The target is a bacterial transcriptional regulator of the MarR family, a group of DNA-binding proteins.

Target sequence: MYKRDARWVGRFYNPDSMSVSIQSLTQASAQLLRRAHQLATAIALEQLAEFNLTPIQFGMLIVLNERPGIDAKTLCQVLSLDRASLTGVLDRMEASGLVTREMDPYDRRARVLKLTFKGQEVFKQSSRQGVGTQLAILEALTPAEQARFMKLLSKLVDAQTQRWSKRNTQEK

The starting binder is a helical minibinder of 81 residues: GPSREEIVRRLAREALRYARELIRREYREKGLDDPDLREDDIRERAQILAGLAIFVLEADPDLTEDEALAYLEQLYRHFRR

The two are predicted to dock like this:
Amino acid sequence: MYKRDARWVGRFYNPDSMSVSIQSLTQASAQLLRRAHQLATAIALEQLAEFNLTPIQFGMLIVLNERPGIDAKTLCQVLSLDRASLTGVLDRMEASGLVTREMDPYDRRARVLKLTFKGQEVFKQSSRQGVGTQLAILEALTPAEQARFMKLLSKLVDAQTQRWSKRNTQEK
Amino acid sequence: GPSREEIVRRLAREALRYARELIRREYREKGLDDPDLREDDIRERAQILAGLAIFVLEADPDLTEDEALAYLEQLYRHFRR
């Protein structure tokens, strides 16, 4: 069945069907990215279940460990969350004792976000499972394919993030 | 003992050594020899290995140099398979 469908080959290389092939490819990329995200989320939940962490909560531990004192607006941008979603996650993490909202020493009206000691310990204890999640998401690929996939994915994400940032800056 | 910065530098050196072995193996599987090895491929792989180990080092202030190196070796063995 190696030549199972000459229509398939003609479909991708036929000039008259180019627009249809482009539409099919565009739909495929959006569906694949959505499916990849769903599968990555499921893997992350499985790997982090022992710690009662969601992927977003683990991402927050990463960012707050690296950038203690980050404000909520910047945290939304880094984590790609809207304000309502971030507030809900922060409330739950604060209730769990992982995060605090502290007064900015240079602006007493502002609040800054930090990990508590418990939050630091949870991040320490879960860090290897965070690595394990990365390895598990990519395990179907060879090591060489993993390196190339991450390079291409990062290029895609960086370019589109910058494009959408410029649109927001130019809004009236 | 060594500072955290010294541990990071040690991890980077060992990651480069491990990455060279991984890339050499991959080239041999493609029928290529040592003179064909690309340093860019080695550097990229080393950055991946080191980055994963440094992530754990930065998450654990008490992680010793020996523990960090053991973890890097564990990652290397994972990728060598």
């Amino acid at each position: 069945m190696y030549k199972r469908d000459a229509r398939w080959v003609g479909r991708f290389y036929n000039p008259d069907s180019m627009s249809v092939s482009i539409q099919s490819l565009t739909q495929a990329s959006a569906q694949l990215l959505r499916r990849a995200h769903q599968l990555a989320t499921a893997i992350a939940l499985e790997q982090l279940a022992e710690f009662n962490l969601t992927p977003i909560q683990f991402g927050m531990l990463i960012v707050l460990n690296e950038r203690p004192g980050i404000d909520a607006k910047t945290l939304c941008q880094v984590l790609s969350l809207d304000r309502a979603s971030l507030t809900g996650v922060l409330d739950r993490m604060e209730a769990s004792g992982l995060v605090t909202r502290e007064m900015d020493p240079y602006d007493r009206r502002a609040r800054v976000l930090k990990l508590t000691f418990k939050g630091q310990e949870v991040f320490k204890q879960s860090s290897r499972q965070g690595v394990g999640t990365q390895l598990a998401i990519l395990e179907a690929l060879t090591p060489a394919e993993q390196a190339r996939f991450m390079k291409l994915l990062s290029k895609l994400v960086d370019a589109q993030t910058q494009r959408w940032s410029k649109r927001n800056t130019q809004e009236k | 003992g060594p500072s955290r910065e010294e541990i990071v530098r040690r991890l980077a050196r060992e990651a480069l050594r491990y990455a060279r072995e991984l890339i050499r193996r991959e080239y041999r599987e493609k029928g290529l020899d040592d003179p064909d090895l690309r340093e860019d491929d080695i550097r990229e792989r080393a950055q991946i290995l080191a980055g994963l180990a440094i992530f754990v080092l930065e998450a654990d202030p008490d992680l010793t140099e020996d523990e960090a190196l053991a973890y890097l070796e564990q990652l290397y063995r994972h990728f060598r398979r």

The site is almost entirely helical. It runs from a hydrophobic patch around the target's F58, I62 and F123, past V131 and L135, to the stretch from T142 to K151. All structures and changes in binding described here are computed predictions, with none coming from measurement.

## Variant 1: R45M

Q: What happens when R45M puts methionine in the binder's second helix?

A: Predicted binding is greatly improved. Both side chains rest against the target's P143, but methionine is uncharged and probably suits that nonpolar ring better. The binder's first helix also joins in, with I23 meeting the target's P143 and A144, and E26 hydrogen bonding to T142. Some contacts are given up, including the salt bridge from binder E44 to target K151. This variant becomes the current lead.

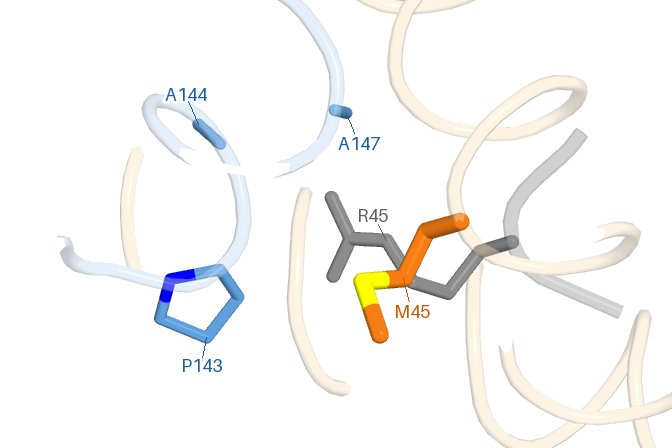
R45M beside the target's P143, A144 and A147, with the old side chain gray, the new one orange and target residues blue. These views use one predicted model apiece and draw its polar contacts as dashes; a bond that most other predictions lack is treated as absent in the text.

## Variant 2: A59W

Q: How does A59W, near the end of the binder's second helix, compare with the current lead?

A: It is strongly disfavored by the calculation. Alanine sits against the target's F123. Tryptophan keeps that contact and reaches N65, but the binder shifts, and its D60 loses a salt bridge with target K124. The large ring probably cannot fit without moving its neighbors, and it is not kept.

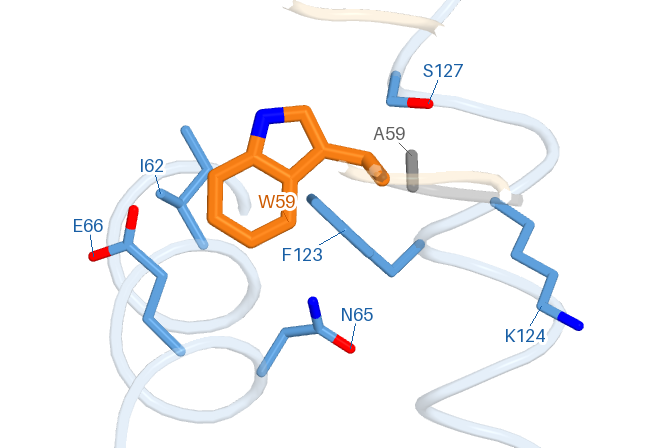
A59W with the target's I62, N65, E66, F123, K124 and S127.

## Variant 3: E26Y+L37D

Q: What follows from E26Y+L37D, in the binder's first and second helices?

A: The pair is expected to reduce affinity sharply. E26 hydrogen bonds to the target's T142 and the backbone of A144, whereas tyrosine only lies against them. At binder position 37, aspartate trades leucine's packing on target R148 for a salt bridge, while binder K30 loses its salt bridge to E145. The lost polar contacts may outweigh the gains, though neither substitution can be blamed alone. Both are dropped.

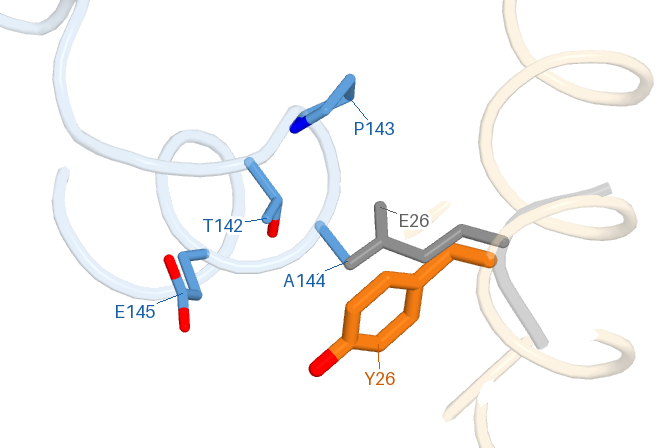
E26Y next to the target's T142, P143, A144 and E145.

## Variant 4: I48V

Q: What does I48V do in the middle of the binder's second helix?

A: It is predicted to diminish binding. Isoleucine packs against the target's M150, which valine, one carbon shorter, only grazes. The salt bridge from binder D40 to target K151 also disappears. The extra reach seems useful for hydrophobic packing, so I48 stays.

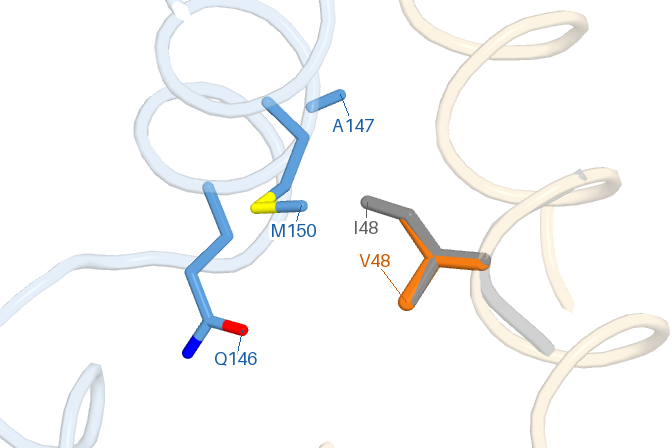
I48V near the target's Q146, A147 and M150.

## Variant 5: F55S

Q: How does the design respond to F55S, further along the same helix?

A: Predicted binding is reduced. The binder's phenylalanine nestles among the target's F58, I62, F123 and S127. Serine loses all of these and just brushes V131. A small polar group presumably leaves this largely hydrophobic patch uncovered, and F55 is retained.

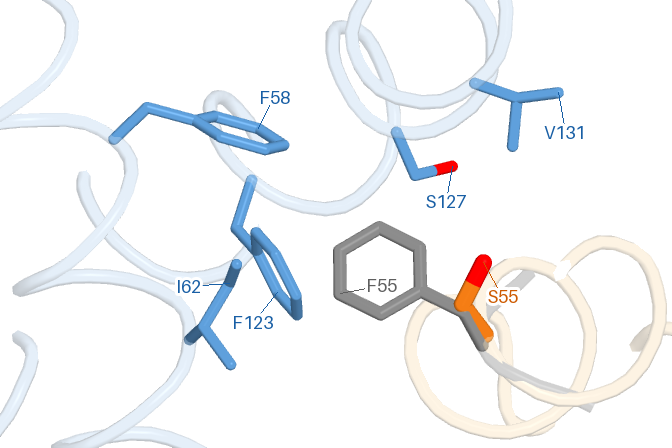
F55S among the target's F58, I62, F123, S127 and V131.

## Variant 6: H78F

Q: What is the effect of H78F in the binder's third helix?

A: The calculation strongly disfavors it. Like histidine, phenylalanine contacts the target's L135, and it also reaches E139. Elsewhere, binder F79 leaves target P143, and the D40 salt bridge to K151 breaks. A wholly nonpolar ring may be a poor neighbor for acidic E139, but the contacts do not fully explain so large a penalty. H78 remains.

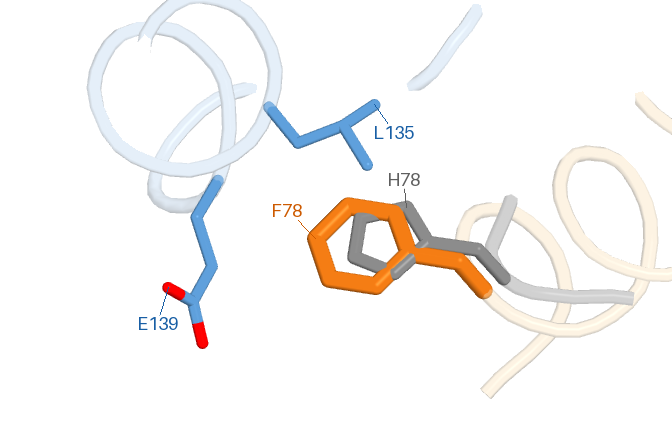
H78F alongside the target's L135 and E139.

## Variant 7: L52V

Q: What comes of L52V, on the contact face of the binder's second helix?

A: Affinity is expected to fall steeply. Leucine lies against the target's V131 and Q134, but the valine variant cannot be placed reliably, so its contacts are unknown. Valine is shorter and less suited to a helix, and either property could undermine this central position. The current lead keeps L52.

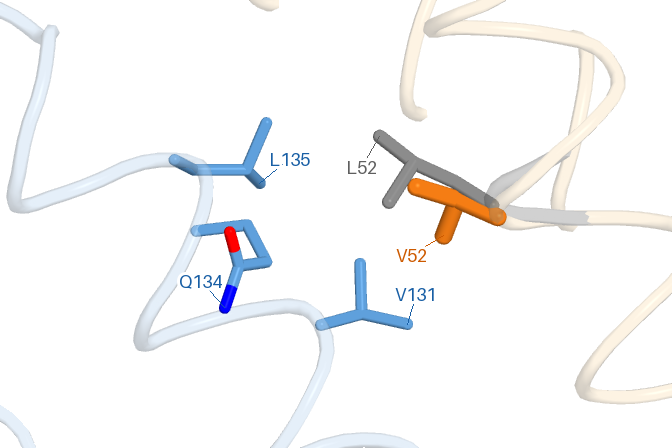
L52V, overlaid on the earlier design's pose, with the target's V131, Q134 and L135.

## Variant 8: E44Q+E58R

Q: How does E44Q+E58R, replacing two glutamates in the binder's second helix, fare?

A: The pair is predicted to boost binding. Q44 rests on the target's A147 and K151, just as E44 does in the current lead. Binder E58 scarcely meets target N65, while R58 forms a backbone hydrogen bond to it. Binder D62 also gains a salt bridge with target K124. These added polar contacts may account for the gain, but the credit cannot be divided. Both substitutions enter the new current lead.

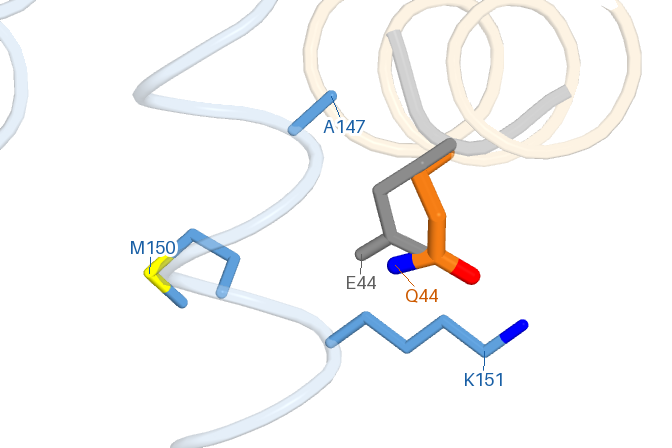
E44Q facing the target's A147, M150 and K151.

## Variant 9: A59W+Y71W

Q: What results when A59W+Y71W places tryptophans in the binder's second and third helices?

A: Predicted binding drops far below that of the current lead. Binder positions 59 and 71 still touch the target's F123 and R128, respectively. However, binder F55 loses contact with target F58 and S127, and the K30 salt bridge to E145 is gone. Since A59W does poorly alone, crowding there is a plausible cause, leaving the effect of Y71W unresolved. Neither is adopted.

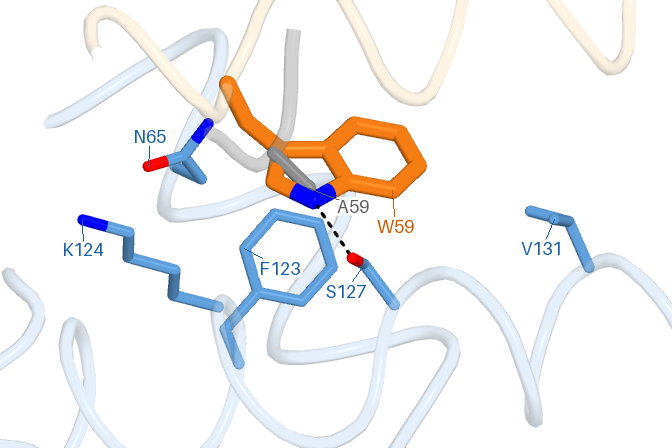
A59W with the target's N65, F123, K124, S127 and V131.

## Variant 10: A59W+D60Y

Q: What about A59W+D60Y, where the binder's second helix runs into a loop?

A: This combination is heavily disfavored by the calculation. In the current lead, A59 meets the target's F123 and D60 pairs with K124, but the variant yields no dependable model of the complex. Tyrosine cannot form aspartate's salt bridge, which may compound the bulk of tryptophan, although its own share is unknown. Both are discarded.

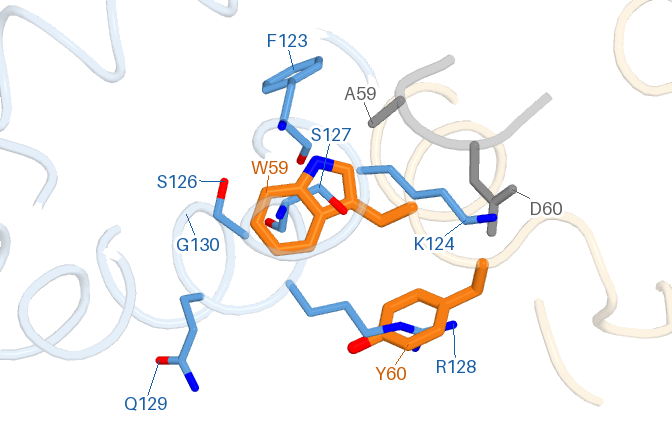
A59W+D60Y, superimposed on the earlier design's pose, near the target's F123, K124 and S126 through G130.

## Variant 11: V56Y+L75E

Q: Where does V56Y+L75E, in the binder's second and third helices, leave the design?

A: A large loss of affinity is expected. V56 packs against the target's R128, and L75 lightly touches V131 and L135. How the variant would sit is uncertain. Tyrosine might crowd the interface, or glutamate might bring charge into hydrophobic surroundings, and the two possibilities cannot be separated. The current lead stands.

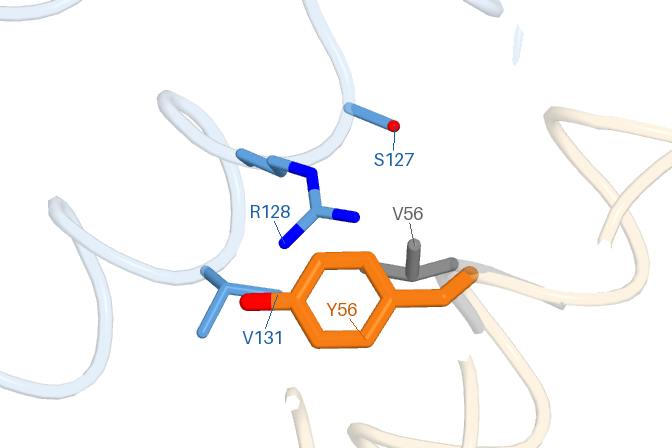
V56Y, laid over the earlier design's pose, beside the target's S127, R128 and V131.

## Variant 12: L52F+F79L

Q: What happens when L52F+F79L exchanges leucine and phenylalanine between the binder's second and third helices?

A: Predicted binding is essentially unchanged. F52 keeps leucine's contacts with the target's V131 and Q134 and adds L135. L79 stays on L135 but lacks phenylalanine's contact with Q146. Both positions remain sizable and hydrophobic, so each change may be tolerated, or one may offset the other. The exchange is not carried forward.

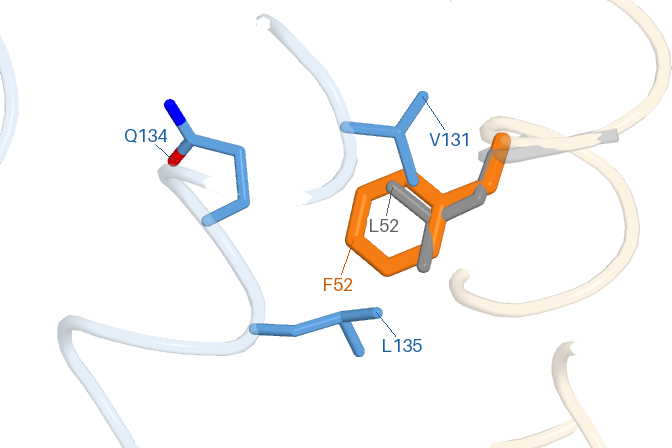
L52F against the target's V131, Q134 and L135.

## Variant 13: D40E

Q: How does D40E, early in the binder's second helix, affect the prediction?

A: Expected affinity stays about the same. Aspartate forms salt bridges with the target's R148 and K151, while the longer glutamate keeps only the one to K151. A negative charge near these basic residues may matter more than the exact pairing. D40 is left in place.

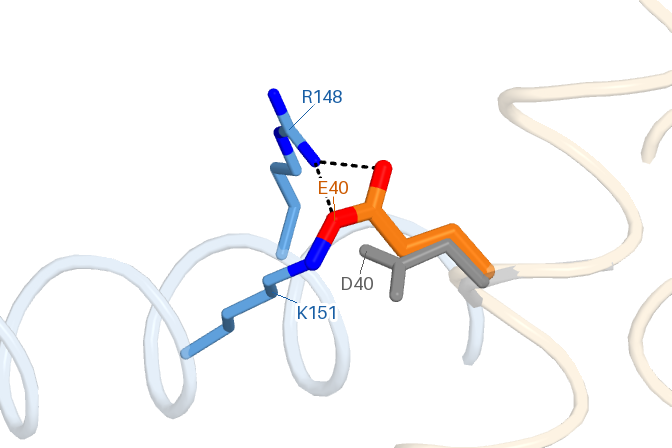
D40E with the target's R148 and K151.

## Variant 14: R58L

Q: What does the calculation make of R58L, late in the binder's second helix?

A: It is predicted to weaken binding. The backbone hydrogen bond to the target's N65 disappears, and leucine hardly reaches that residue. Leucine has the same backbone groups, so the effect may be indirect, with arginine settling better beside polar N65 and acidic E66. The binder keeps R58.

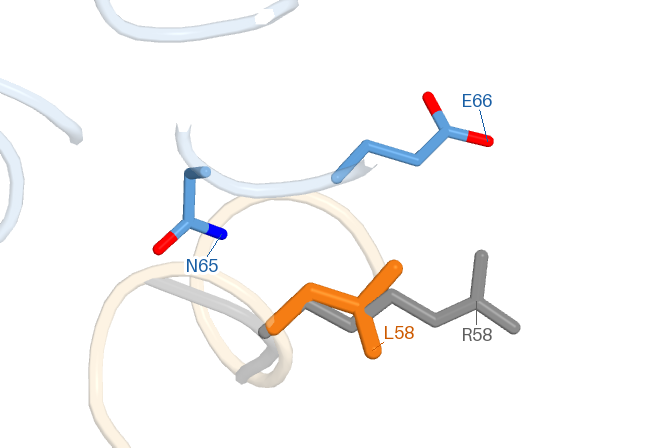
R58L near the target's N65 and E66.

## Variant 15: F79N

Q: What changes with F79N, near the end of the binder's third helix?

A: Predicted binding declines. Phenylalanine packs on the target's L135 and Q146, whereas asparagine hydrogen bonds to Q146 and leaves L135. Binder L52 and L75 gain contact with L135, but R58 loses its bond to target N65. The new hydrogen bond apparently does not make up for the losses, and F79 stays.

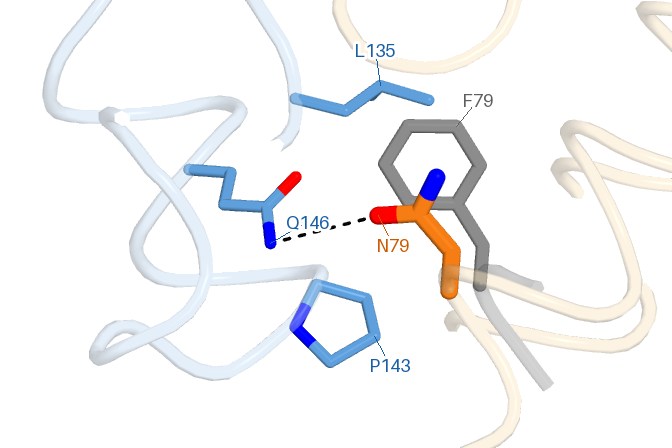
F79N beside the target's L135, P143 and Q146.

## The overall best design

The best design carries E44Q+R45M+E58R. Its interface is modelled with confidence, and its predicted binding is far better than that of the starting design.

Final sequence: GPSREEIVRRLAREALRYARELIRREYREKGLDDPDLREDDIRQMAQILAGLAIFVLRADPDLTEDEALAYLEQLYRHFRR

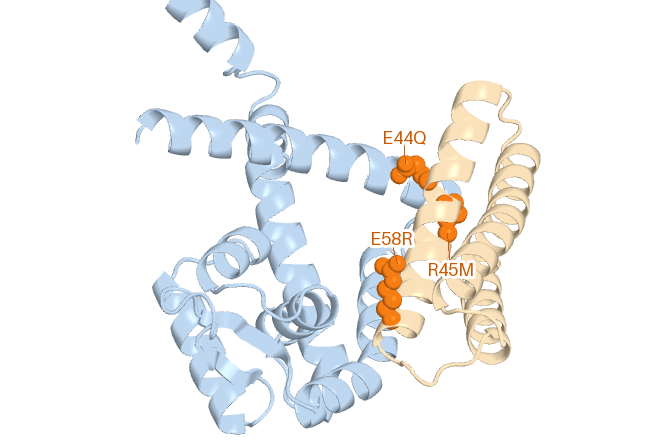
The whole final complex, with the target pale blue, the binder pale orange and side chains that differ from the start as orange spheres.

Against this target, the predictions favor a hydrophobic stripe along the binder's second helix: methionine at 45 on the target's P143, isoleucine at 48 on M150, leucine at 52 on V131 and Q134, and phenylalanine at 55 in the patch around F123. Binder position 59 does better with alanine than tryptophan. Over the target's L135, the calculation prefers histidine at binder position 78 and a hydrophobic side chain at 79.

Polar contacts frame this stripe. The favored design pairs binder E26 with target T142 and A144, K30 with E145, and D60 and D62 with K124. It has an acidic residue at 40 facing K151, and Q44 together with R58, the latter beside target N65. The predictions argue against valine at binder positions 48 or 52, small polar residues at 55 or 79, leucine at 58, tryptophan at 59 and phenylalanine at 78.